Tuning a minibinder against a Hymenobacter protein

The starting design is a helical minibinder of 71 residues, set against a largely acidic surface of loops and strands. Its target is an SMP-30/Gluconolactonase/LRE-like region domain-containing protein from Hymenobacter. All structures and binding outcomes here are computed, and none is measured in an experiment.

Target sequence: MTKPLFCALLLSFGCDGPAAQTPAAARFASSAEASSAAPAASPTRSSPYAFNRAAATYNLPPELAEISGIALAGPDRLAGVEDESGTLYFYNLRTQRIDSTVKFGPKGDYEDVARQGDAWLILRSDGTLFRRTATETTTHATGLTAANEPEGLTYDAASGQLLVACKSEAGAGLDDTKRAVYRLNPQTYQIEPKPAYVLDVPAILAADLGQQKGKKGPKVSQFAPSAVAIQPGTGHVFVLSARGNGLVELDKQGKVVAVQTLPPKLFPQPEGLTFARNGDLFISSEAGKKDGQGLVYRFTATAALN

Starting binder sequence: MPNLTPIQRKILDLYQQAYATPPKSPERRAIYAELEEAKEEFFSPDEPGPSVKQLRREAERTGGAEYLARR

Folding the sequences together gives this model.
Amino acid sequence: MTKPLFCALLLSFGCDGPAAQTPAAARFASSAEASSAAPAASPTRSSPYAFNRAAATYNLPPELAEISGIALAGPDRLAGVEDESGTLYFYNLRTQRIDSTVKFGPKGDYEDVARQGDAWLILRSDGTLFRRTATETTTHATGLTAANEPEGLTYDAASGQLLVACKSEAGAGLDDTKRAVYRLNPQTYQIEPKPAYVLDVPAILAADLGQQKGKKGPKVSQFAPSAVAIQPGTGHVFVLSARGNGLVELDKQGKVVAVQTLPPKLFPQPEGLTFARNGDLFISSEAGKKDGQGLVYRFTATAALN
Amino acid sequence: MPNLTPIQRKILDLYQQAYATPPKSPERRAIYAELEEAKEEFFSPDEPGPSVKQLRREAERTGGAEYLARR
């Protein structure tokens, strides 16, 4: 006899947007880093990564068939989470095996993982952030809720930026043509009141059309972020949408500088995105329903990063 | 999706209902509250078959990305 009143009372209306984070000391941040994806008055460029040909491909073992997110755990090691188990999996790129696991929490709906110093941060679909150290796990409310559908998480140690990308309601008074990437305070894990980046879906579609050179542009009727990562050499923000297989590169000011469609034959369900320190880009994809095998691809930049 | 358990069917149906309501509406908020309760039931016993994330994606595919779309 579970009373939904519990959950409803604690819910506190995520879909009203971020009114809920007023109590948190969303300090900082301040700025009017107001960059949204600007209208496509300026041309975009080709991506420095060629997504039709990976430098390496890793077939994941069955435990990771539903891989949801990845982060580097070292030069030859990825940390991964999958849909539900509450377990961090450490995958060794050289041996191509899971070499250890850490149970960080109960079964749940987990979306992404990031490394912050010696801790692992794990995002759950209700906007809860798990922080796992060697000795303990703590949970932190971010101010995002299930209505935002927070799915992407990244931390960049060089800039101190902790970002969460939202698949659905952007919050902050934004309409449904917008998607949001929020910056979190890296000590309290509360979102800043305004998104760090606002993605204008019509502008992204227009930028894709402006980049077409005989390529068949994807029909992205919606761009709905499912992963986010910061390129370490440029500080550019990459935002992945599994819906439409889209990958958008934003400069530091939030201007869209590249839009790509990931080949659907290689990426049945692209969900995870992370960079190595050398700028190599890792993208994970869940298994297609037929073969049941998760995949990770590694891409090396084929052109100068700018 | 064939062969869903009753709780999986409920979760799928709730996501489809949510995506058919306007963003930020009281109705959508109530549906999300019901979803969180259903997820607690789903995760308490170990249920085989599709995950909550797979059910959410199926609802997105069948309900469209539009809040008024019904399939």
């Amino acid at each position: 006899m579970t009373k939904p009143l519990f959950c409803a009372l604690l819910l506190s209306f995520g879909c009203d947007g971020p009114a809920a984070q007023t109590p948190a000391a969303a300090r900082f941040a301040s700025s009017a880093e107001a960059s949204s994806a600007a209208p496509a008055a300026s041309p975009t460029r080709s991506s420095p990564y060629a997504f039709n040909r990976a430098a390496a491909t890793y077939n994941l073992p069955p435990e990771l068939a539903e891989i949801s997110g990845i982060a580097l755990a070292g030069p030859d090691r990825l940390a991964g989470v999958e849909d539900e188990s509450g377990t961090l999996y450490f995958y060794n790129l050289r041996t191509q095996r899971i070499d250890s696991t850490v149970k960080f929490g109960p079964k749940g709906d987990y979306e992404d993982v990031a490394r912050q110093g010696d801790a692992w941060l794990i995002l759950r679909s209700d906007g809860t952030l798990f922080r796992r150290t060697a000795t303990e796990t703590t949970t932190h409310a971010t101010g995002l809720t299930a209505a935002n559908e927070p799915e992407g998480l990244t931390y960049d140690a060089a800039s101190g930026q902790l970002l969460v990308a939202c698949k659905s309601e952007a919050g902050a008074g934004l309409d449904d043509t917008k998607r949001a990437v929020y910056r979190l305070n890296p000590q309290t894990y509360q979102i800043e009141p305004k998104p760090a980046y606002v993605l204008d879906v019509p502008a992204i579609l227009a930028a894709d059309l402006g980049q077409q050179k005989g390529k068949k542009g994807p029909k992205v009727s919606q761009f709905a972020p499912s992963a986010v990562a910061i390129q370490p050499g440029t500080g550019h923000v990459f935002v992945l949408s599994a819906r439409g297989n889209g990958l958008v590169e934003l400069d530091k000011q939030g201007k869209v500088v590249a839009v790509q469609t990931l080949p659907p034959k290689l990426f049945p369900q692209p969900e995870g995105l992370t960079f190595a320190r050398n700028g190599d880009l890792f993208i994970s994809s869940e298994a297609g329903k037929k073969d049941g095998q998760g995949l990770v691809y590694r891409f090396t930049a084929t052109a100068a990063l700018n | 999706m064939p062969n869903l358990t009753p709780i999986q069917r409920k979760i799928l149906d709730l996501y489809q209902q949510a995506y058919a309501t306007p963003p930020k509406s009281p109705e959508r908020r109530a549906i999300y509250a019901e979803l969180e309760e259903a997820k607690e039931e789903f995760f308490s016993p170990d249920e085989p078959g599709p995950s909550v994330k797979q059910l959410r994606r199926e609802a997105e595919r069948t309900g469209g990305a539009e809040y008024l779309a019904r399939r």

The binder's third helix points K53, R56 and R57 at target carboxylates, including D83, D109, E111, E151, E271 and E286. Its second helix lays Y32, K39 and F43 along neighboring loops, while P23 and K24 sit in a binder loop near the target's E169, L174 and D176. Each trial makes one or two swaps in the best design so far.

Q: Does predicted binding survive P23M intact?

A: Yes, and it improves greatly. In the binder loop, proline touches only the target's D176, whereas methionine also reaches S168 and E169. The longer side chain probably covers surface that proline's compact ring cannot. Elsewhere, the binder's K39 gains a hydrogen bond to the target's S125. P23M is carried forward.

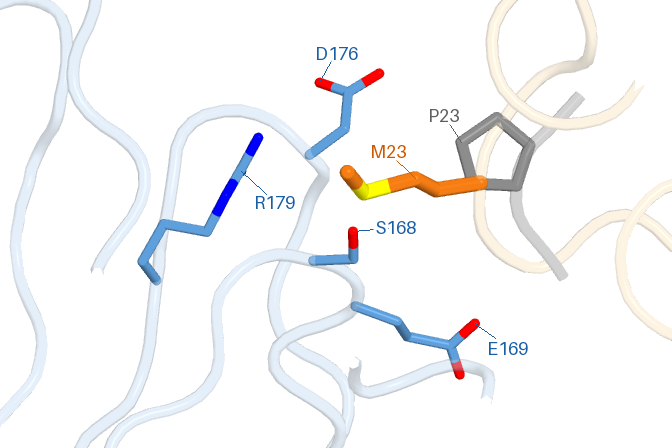
P23M beside target residues S168, E169, D176 and R179, with the old side chain gray, the new one orange and the target's residues blue. In every panel, a dashed line is a polar contact in that particular model; the text goes by what most predictions agree on, which may be fewer bonds.

Q: Following R56Y and R57F, how does the binder compare with the best design so far?

A: It is predicted to bind far worse. On the third helix, R56 forms salt bridges with the target's D109, E111 and E151, and R57 with E271 and E286. With aromatic rings in their place, the binder cannot be positioned reliably, so the new contacts are unknown. Bulky, uncharged rings plausibly suit this acidic patch poorly, though neither swap can be blamed individually. Both are dropped.

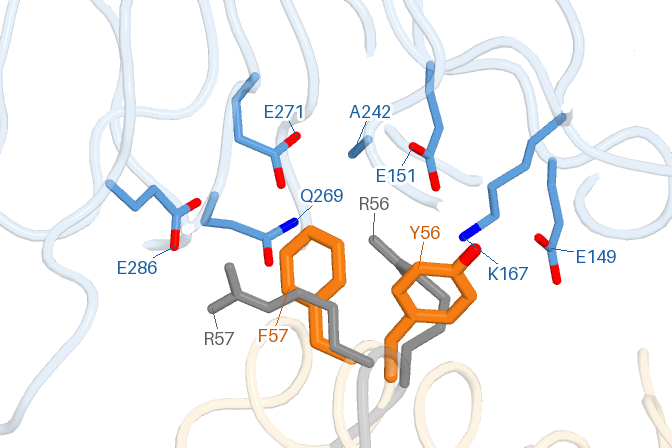
R56Y and R57F laid onto the earlier design's pose, with target residues E149, E151, K167, A242, Q269, E271 and E286.

Q: Do E36D and K53L give the target a stronger predicted partner?

A: No, a much weaker one, whose placement is uncertain. E36, on the second helix, touches the target's A146 and lies near the like-charged D126. K53, on the third, hydrogen bonds to the target's S68 and pairs with E111, E271 and E286. Leucine can make none of those polar bonds, which is a likely cost, but shortening E36 may matter too. Neither swap stays.

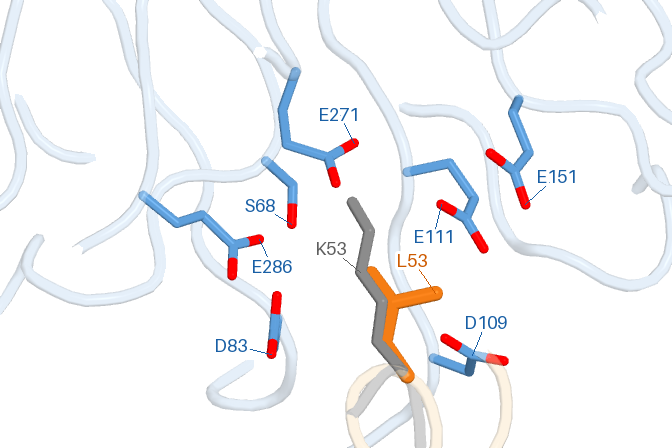
K53L laid onto the earlier design's pose, with target residues S68, D83, D109, E111, E151, E271 and E286.

Q: Is the pair Y32F and A65E an upgrade?

A: Yes, a predicted upgrade. Phenylalanine keeps the second helix resting against the target's A146, A147 and E149, giving up tyrosine's hydrogen bond to E149. Position 65, on the fourth helix, makes no lasting target contact with either side chain. The contacts do not explain the gain, and it cannot be assigned to one swap. Both are carried forward.

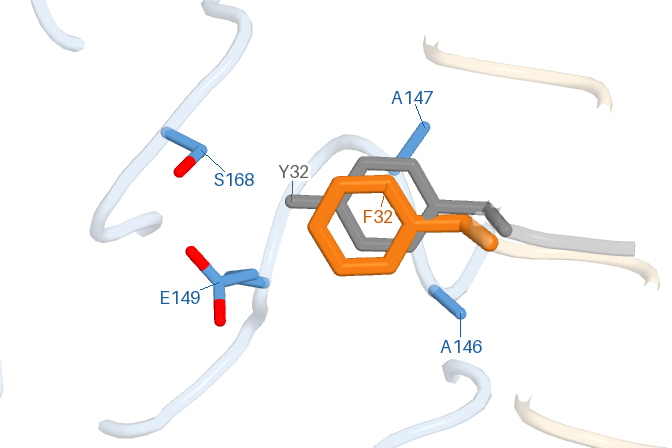
Y32F with target residues A146, A147, E149 and S168.

Q: Assume K53T and R57L are introduced. Is binding predicted to drop?

A: Yes, steeply. Here K53 hydrogen bonds to the target's S68 and the backbone of E66 and I67, and pairs with E286. The shorter threonine reaches only D83. Leucine at 57 still touches the target's Q269 but loses arginine's salt bridges to E271 and E286. Removing these positive charges from an acidic site is the likely cause, though each swap's share is unknown. Both are discarded.

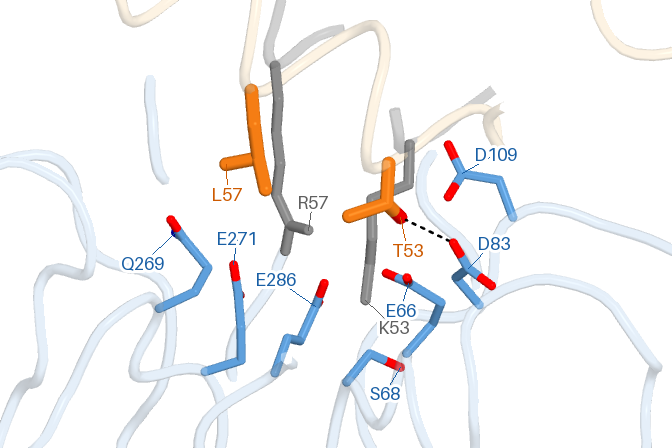
K53T and R57L with target residues E66, S68, D83, D109, Q269, E271 and E286.

Q: Does predicted binding hold up under R56Q?

A: Yes, it is about unchanged. Glutamine trades arginine's salt bridges to the target's D109, E111 and E151 for a hydrogen bond to E149, and removes a positive charge from beside K167. The binder's K53 shifts from S68 and E286 toward D109 and E111, which may compensate. Even a well-connected residue can thus be replaceable. With no gain, R56 stays.

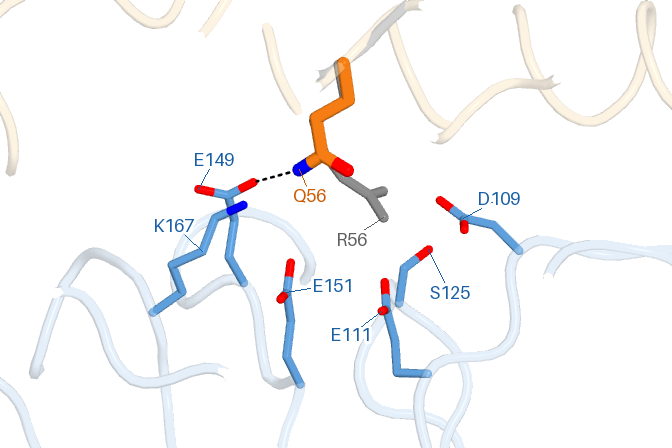
R56Q with target residues D109, E111, S125, E149, E151 and K167.

Q: Following F32I, how does the binder compare with the best design so far?

A: It is predicted to bind worse. Isoleucine still meets the target's A146 and A147 but no longer touches E149, and the binder's R28 loses its hydrogen bond to S168. A broad, flat ring seems to span this patch better than a smaller branched side chain. F32 is kept.

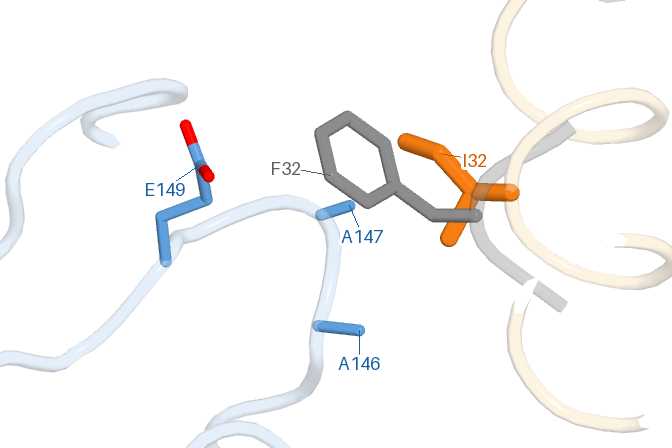
F32I with target residues A146, A147 and E149.

Q: Does M23Y give the target a stronger predicted partner?

A: No, an equivalent one. Tyrosine covers the target's S168, E169 and D176 as methionine does, though it misses R179, which methionine touches in the current design. Since both reach farther than proline, size may matter more than exact chemistry at this loop position. M23 remains.

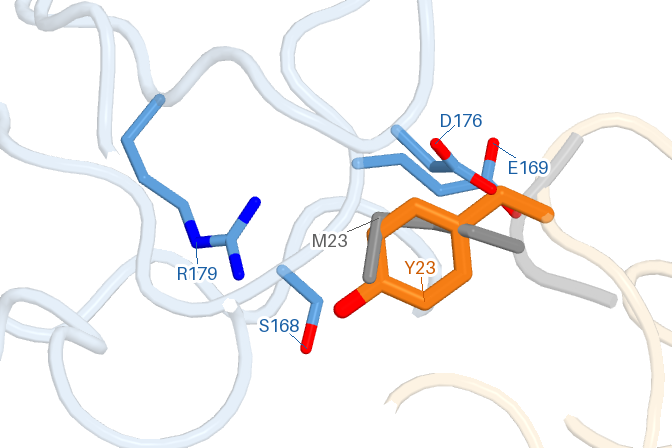
M23Y with target residues S168, E169, D176 and R179.

Q: Is K39H an upgrade?

A: No, it is a large predicted downgrade. From the second helix, lysine forms a salt bridge with the target's D109 and a hydrogen bond with S125. Histidine, shorter and mostly uncharged at neutral pH, only grazes them. This single swap suggests that the position needs lysine's reach, its charge or both. K39 stays.

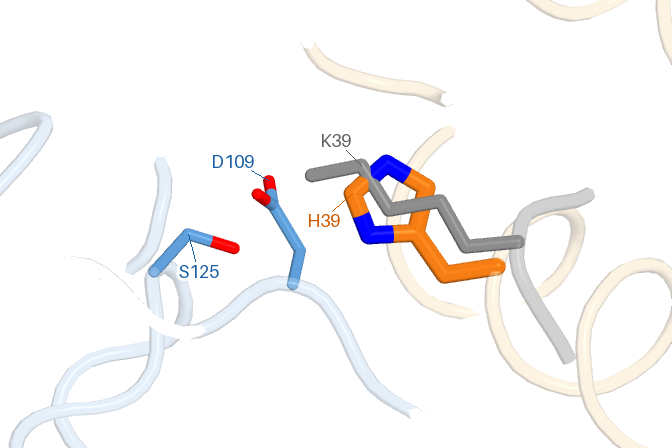
K39H with target residues D109 and S125.

Q: Assume K24R is introduced. Is binding predicted to drop?

A: No, it is predicted to stay level. Both side chains lie against the target's L174 and D175, and the hydrogen bond to the L174 backbone persists. Arginine also touches E169, with no evident benefit. One long, positive residue seems to serve as well as the other in this loop, and K24 is retained.

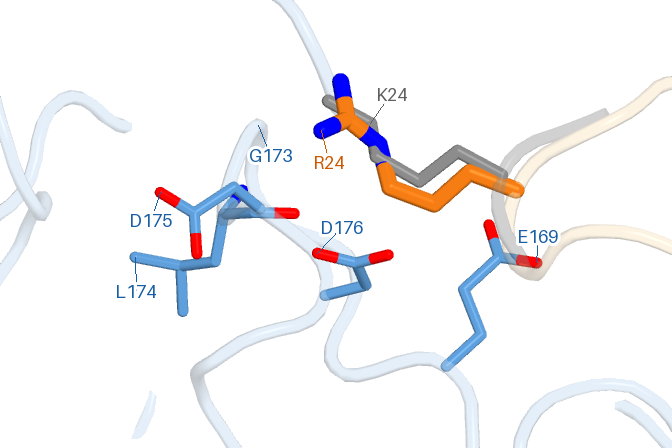
K24R with target residues E169, G173, L174, D175 and D176.

Q: Does predicted binding survive F42H intact?

A: Yes, and it improves. Near the end of the second helix, phenylalanine hardly meets the target's E84, whereas histidine hydrogen bonds to it. A ring that can donate a hydrogen bond is plausibly a better neighbor for a carboxylate. The binder's K53 also gains salt bridges to D83 and E271. F42H joins the best design so far.

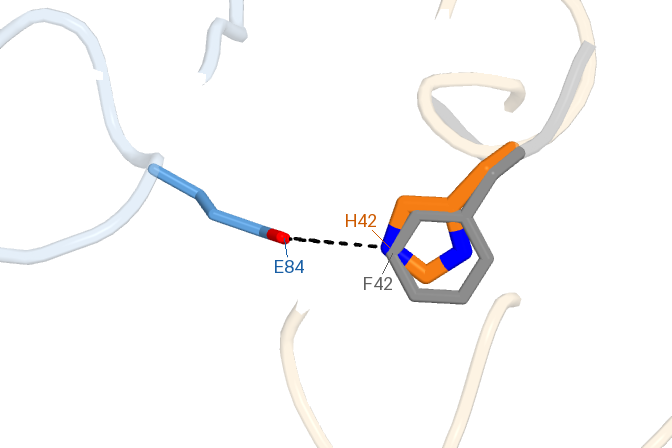
F42H with target residue E84.

Q: Following K24G and F43N, how does the binder compare with the best design so far?

A: It is predicted to bind comparably. Glycine loses the loop's hydrogen bond to the target's L174 and only brushes E169. On the second helix, F43 lies across the target's E84, K107, G108 and D109, while asparagine touches just K107 and hydrogen bonds to its backbone. That bond may offset some lost surface, but the contacts do not fully explain the tolerance. Neither swap is adopted.

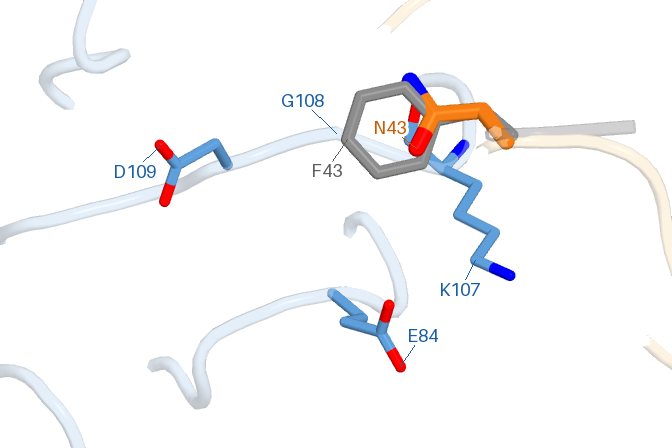
F43N with target residues E84, K107, G108 and D109.

Q: Does K24G alone give the target a stronger predicted partner?

A: No, an equivalent one. Again the bond to the target's L174 disappears and contact with E169 fades, so the lysine appears to contribute little. This also suggests that F43N was roughly neutral in the previous trial, since K24G supplies no gain that could mask a loss. The design keeps K24.

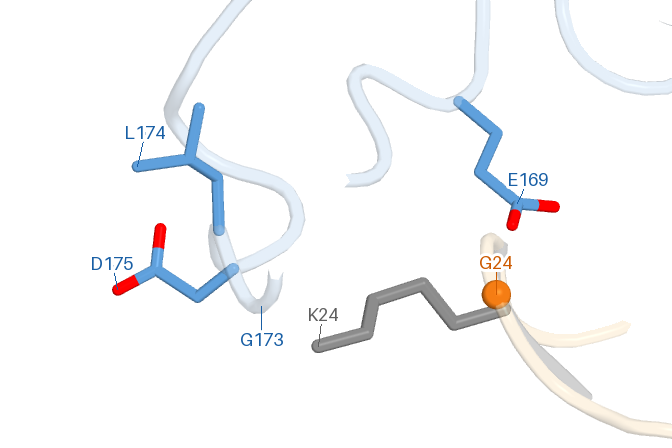
K24G with target residues E169, G173, L174 and D175.

Q: Is S51T an upgrade?

A: No, the prediction is more of a sidegrade. In the loop before the third helix, both residues hydrogen bond to the target's D83 and sit against D83 and E84. Threonine preserves the hydroxyl, and its extra methyl group apparently adds little. S51 stays.

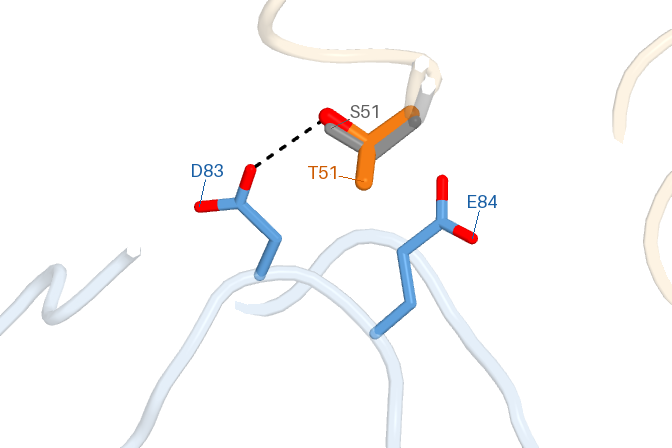
S51T with target residues D83 and E84.

Q: Assume E36Y is introduced. Is binding predicted to drop?

A: Yes, it is predicted to drop. Removing a negative charge from beside the target's D126 looks helpful on paper, but tyrosine scarcely touches D126 and loses glutamate's contact with A146. The ring may fit this spot on the second helix poorly enough to outweigh any relief from repulsion. E36 is kept.

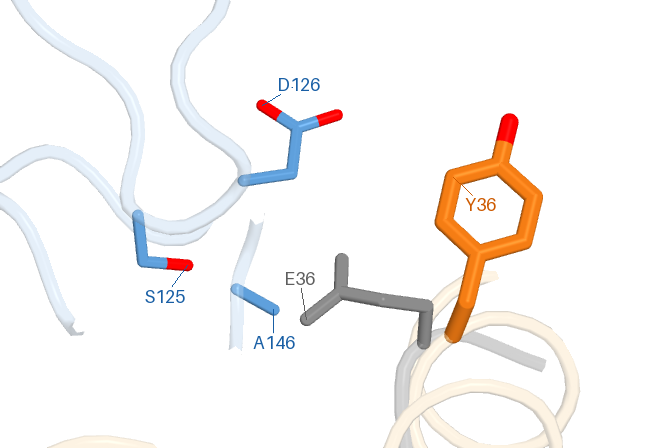
E36Y with target residues S125, D126 and A146.

The best design overall carries P23M, Y32F, F42H and A65E. It is predicted to bind far better than the start, with a confidently modelled interface.

Final binder sequence: MPNLTPIQRKILDLYQQAYATPMKSPERRAIFAELEEAKEEHFSPDEPGPSVKQLRREAERTGGEEYLARR

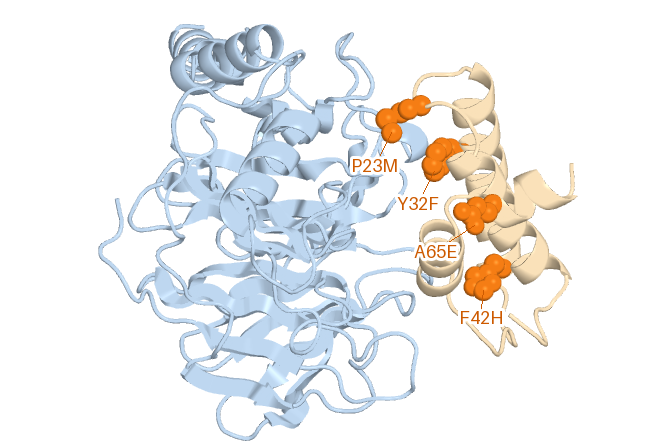
The final complex, with the target pale blue, the binder pale orange and the side chains that differ from the start as orange spheres.

For this target, the predictions favor long, positive side chains aimed at its carboxylates. The clearest case is the binder's K39, against the target's D109 and S125. The binder's K53 and R57, facing D83, E271 and E286, also appear to carry the interface, although they are only changed in paired swaps. Around these charges, the predictions favor methionine or tyrosine at binder position 23, an aromatic ring at 32 over the target's A146, A147 and E149, and histidine at 42 to hydrogen bond with E84.

The binder has some freedom elsewhere, accepting arginine or glycine at 24, threonine at 51, glutamine at 56 and probably asparagine at 43. The predictions argue against proline at 23, isoleucine at 32, tyrosine at 36 and histidine at 39, and against exchanging the third helix's positive residues for hydrophobic ones.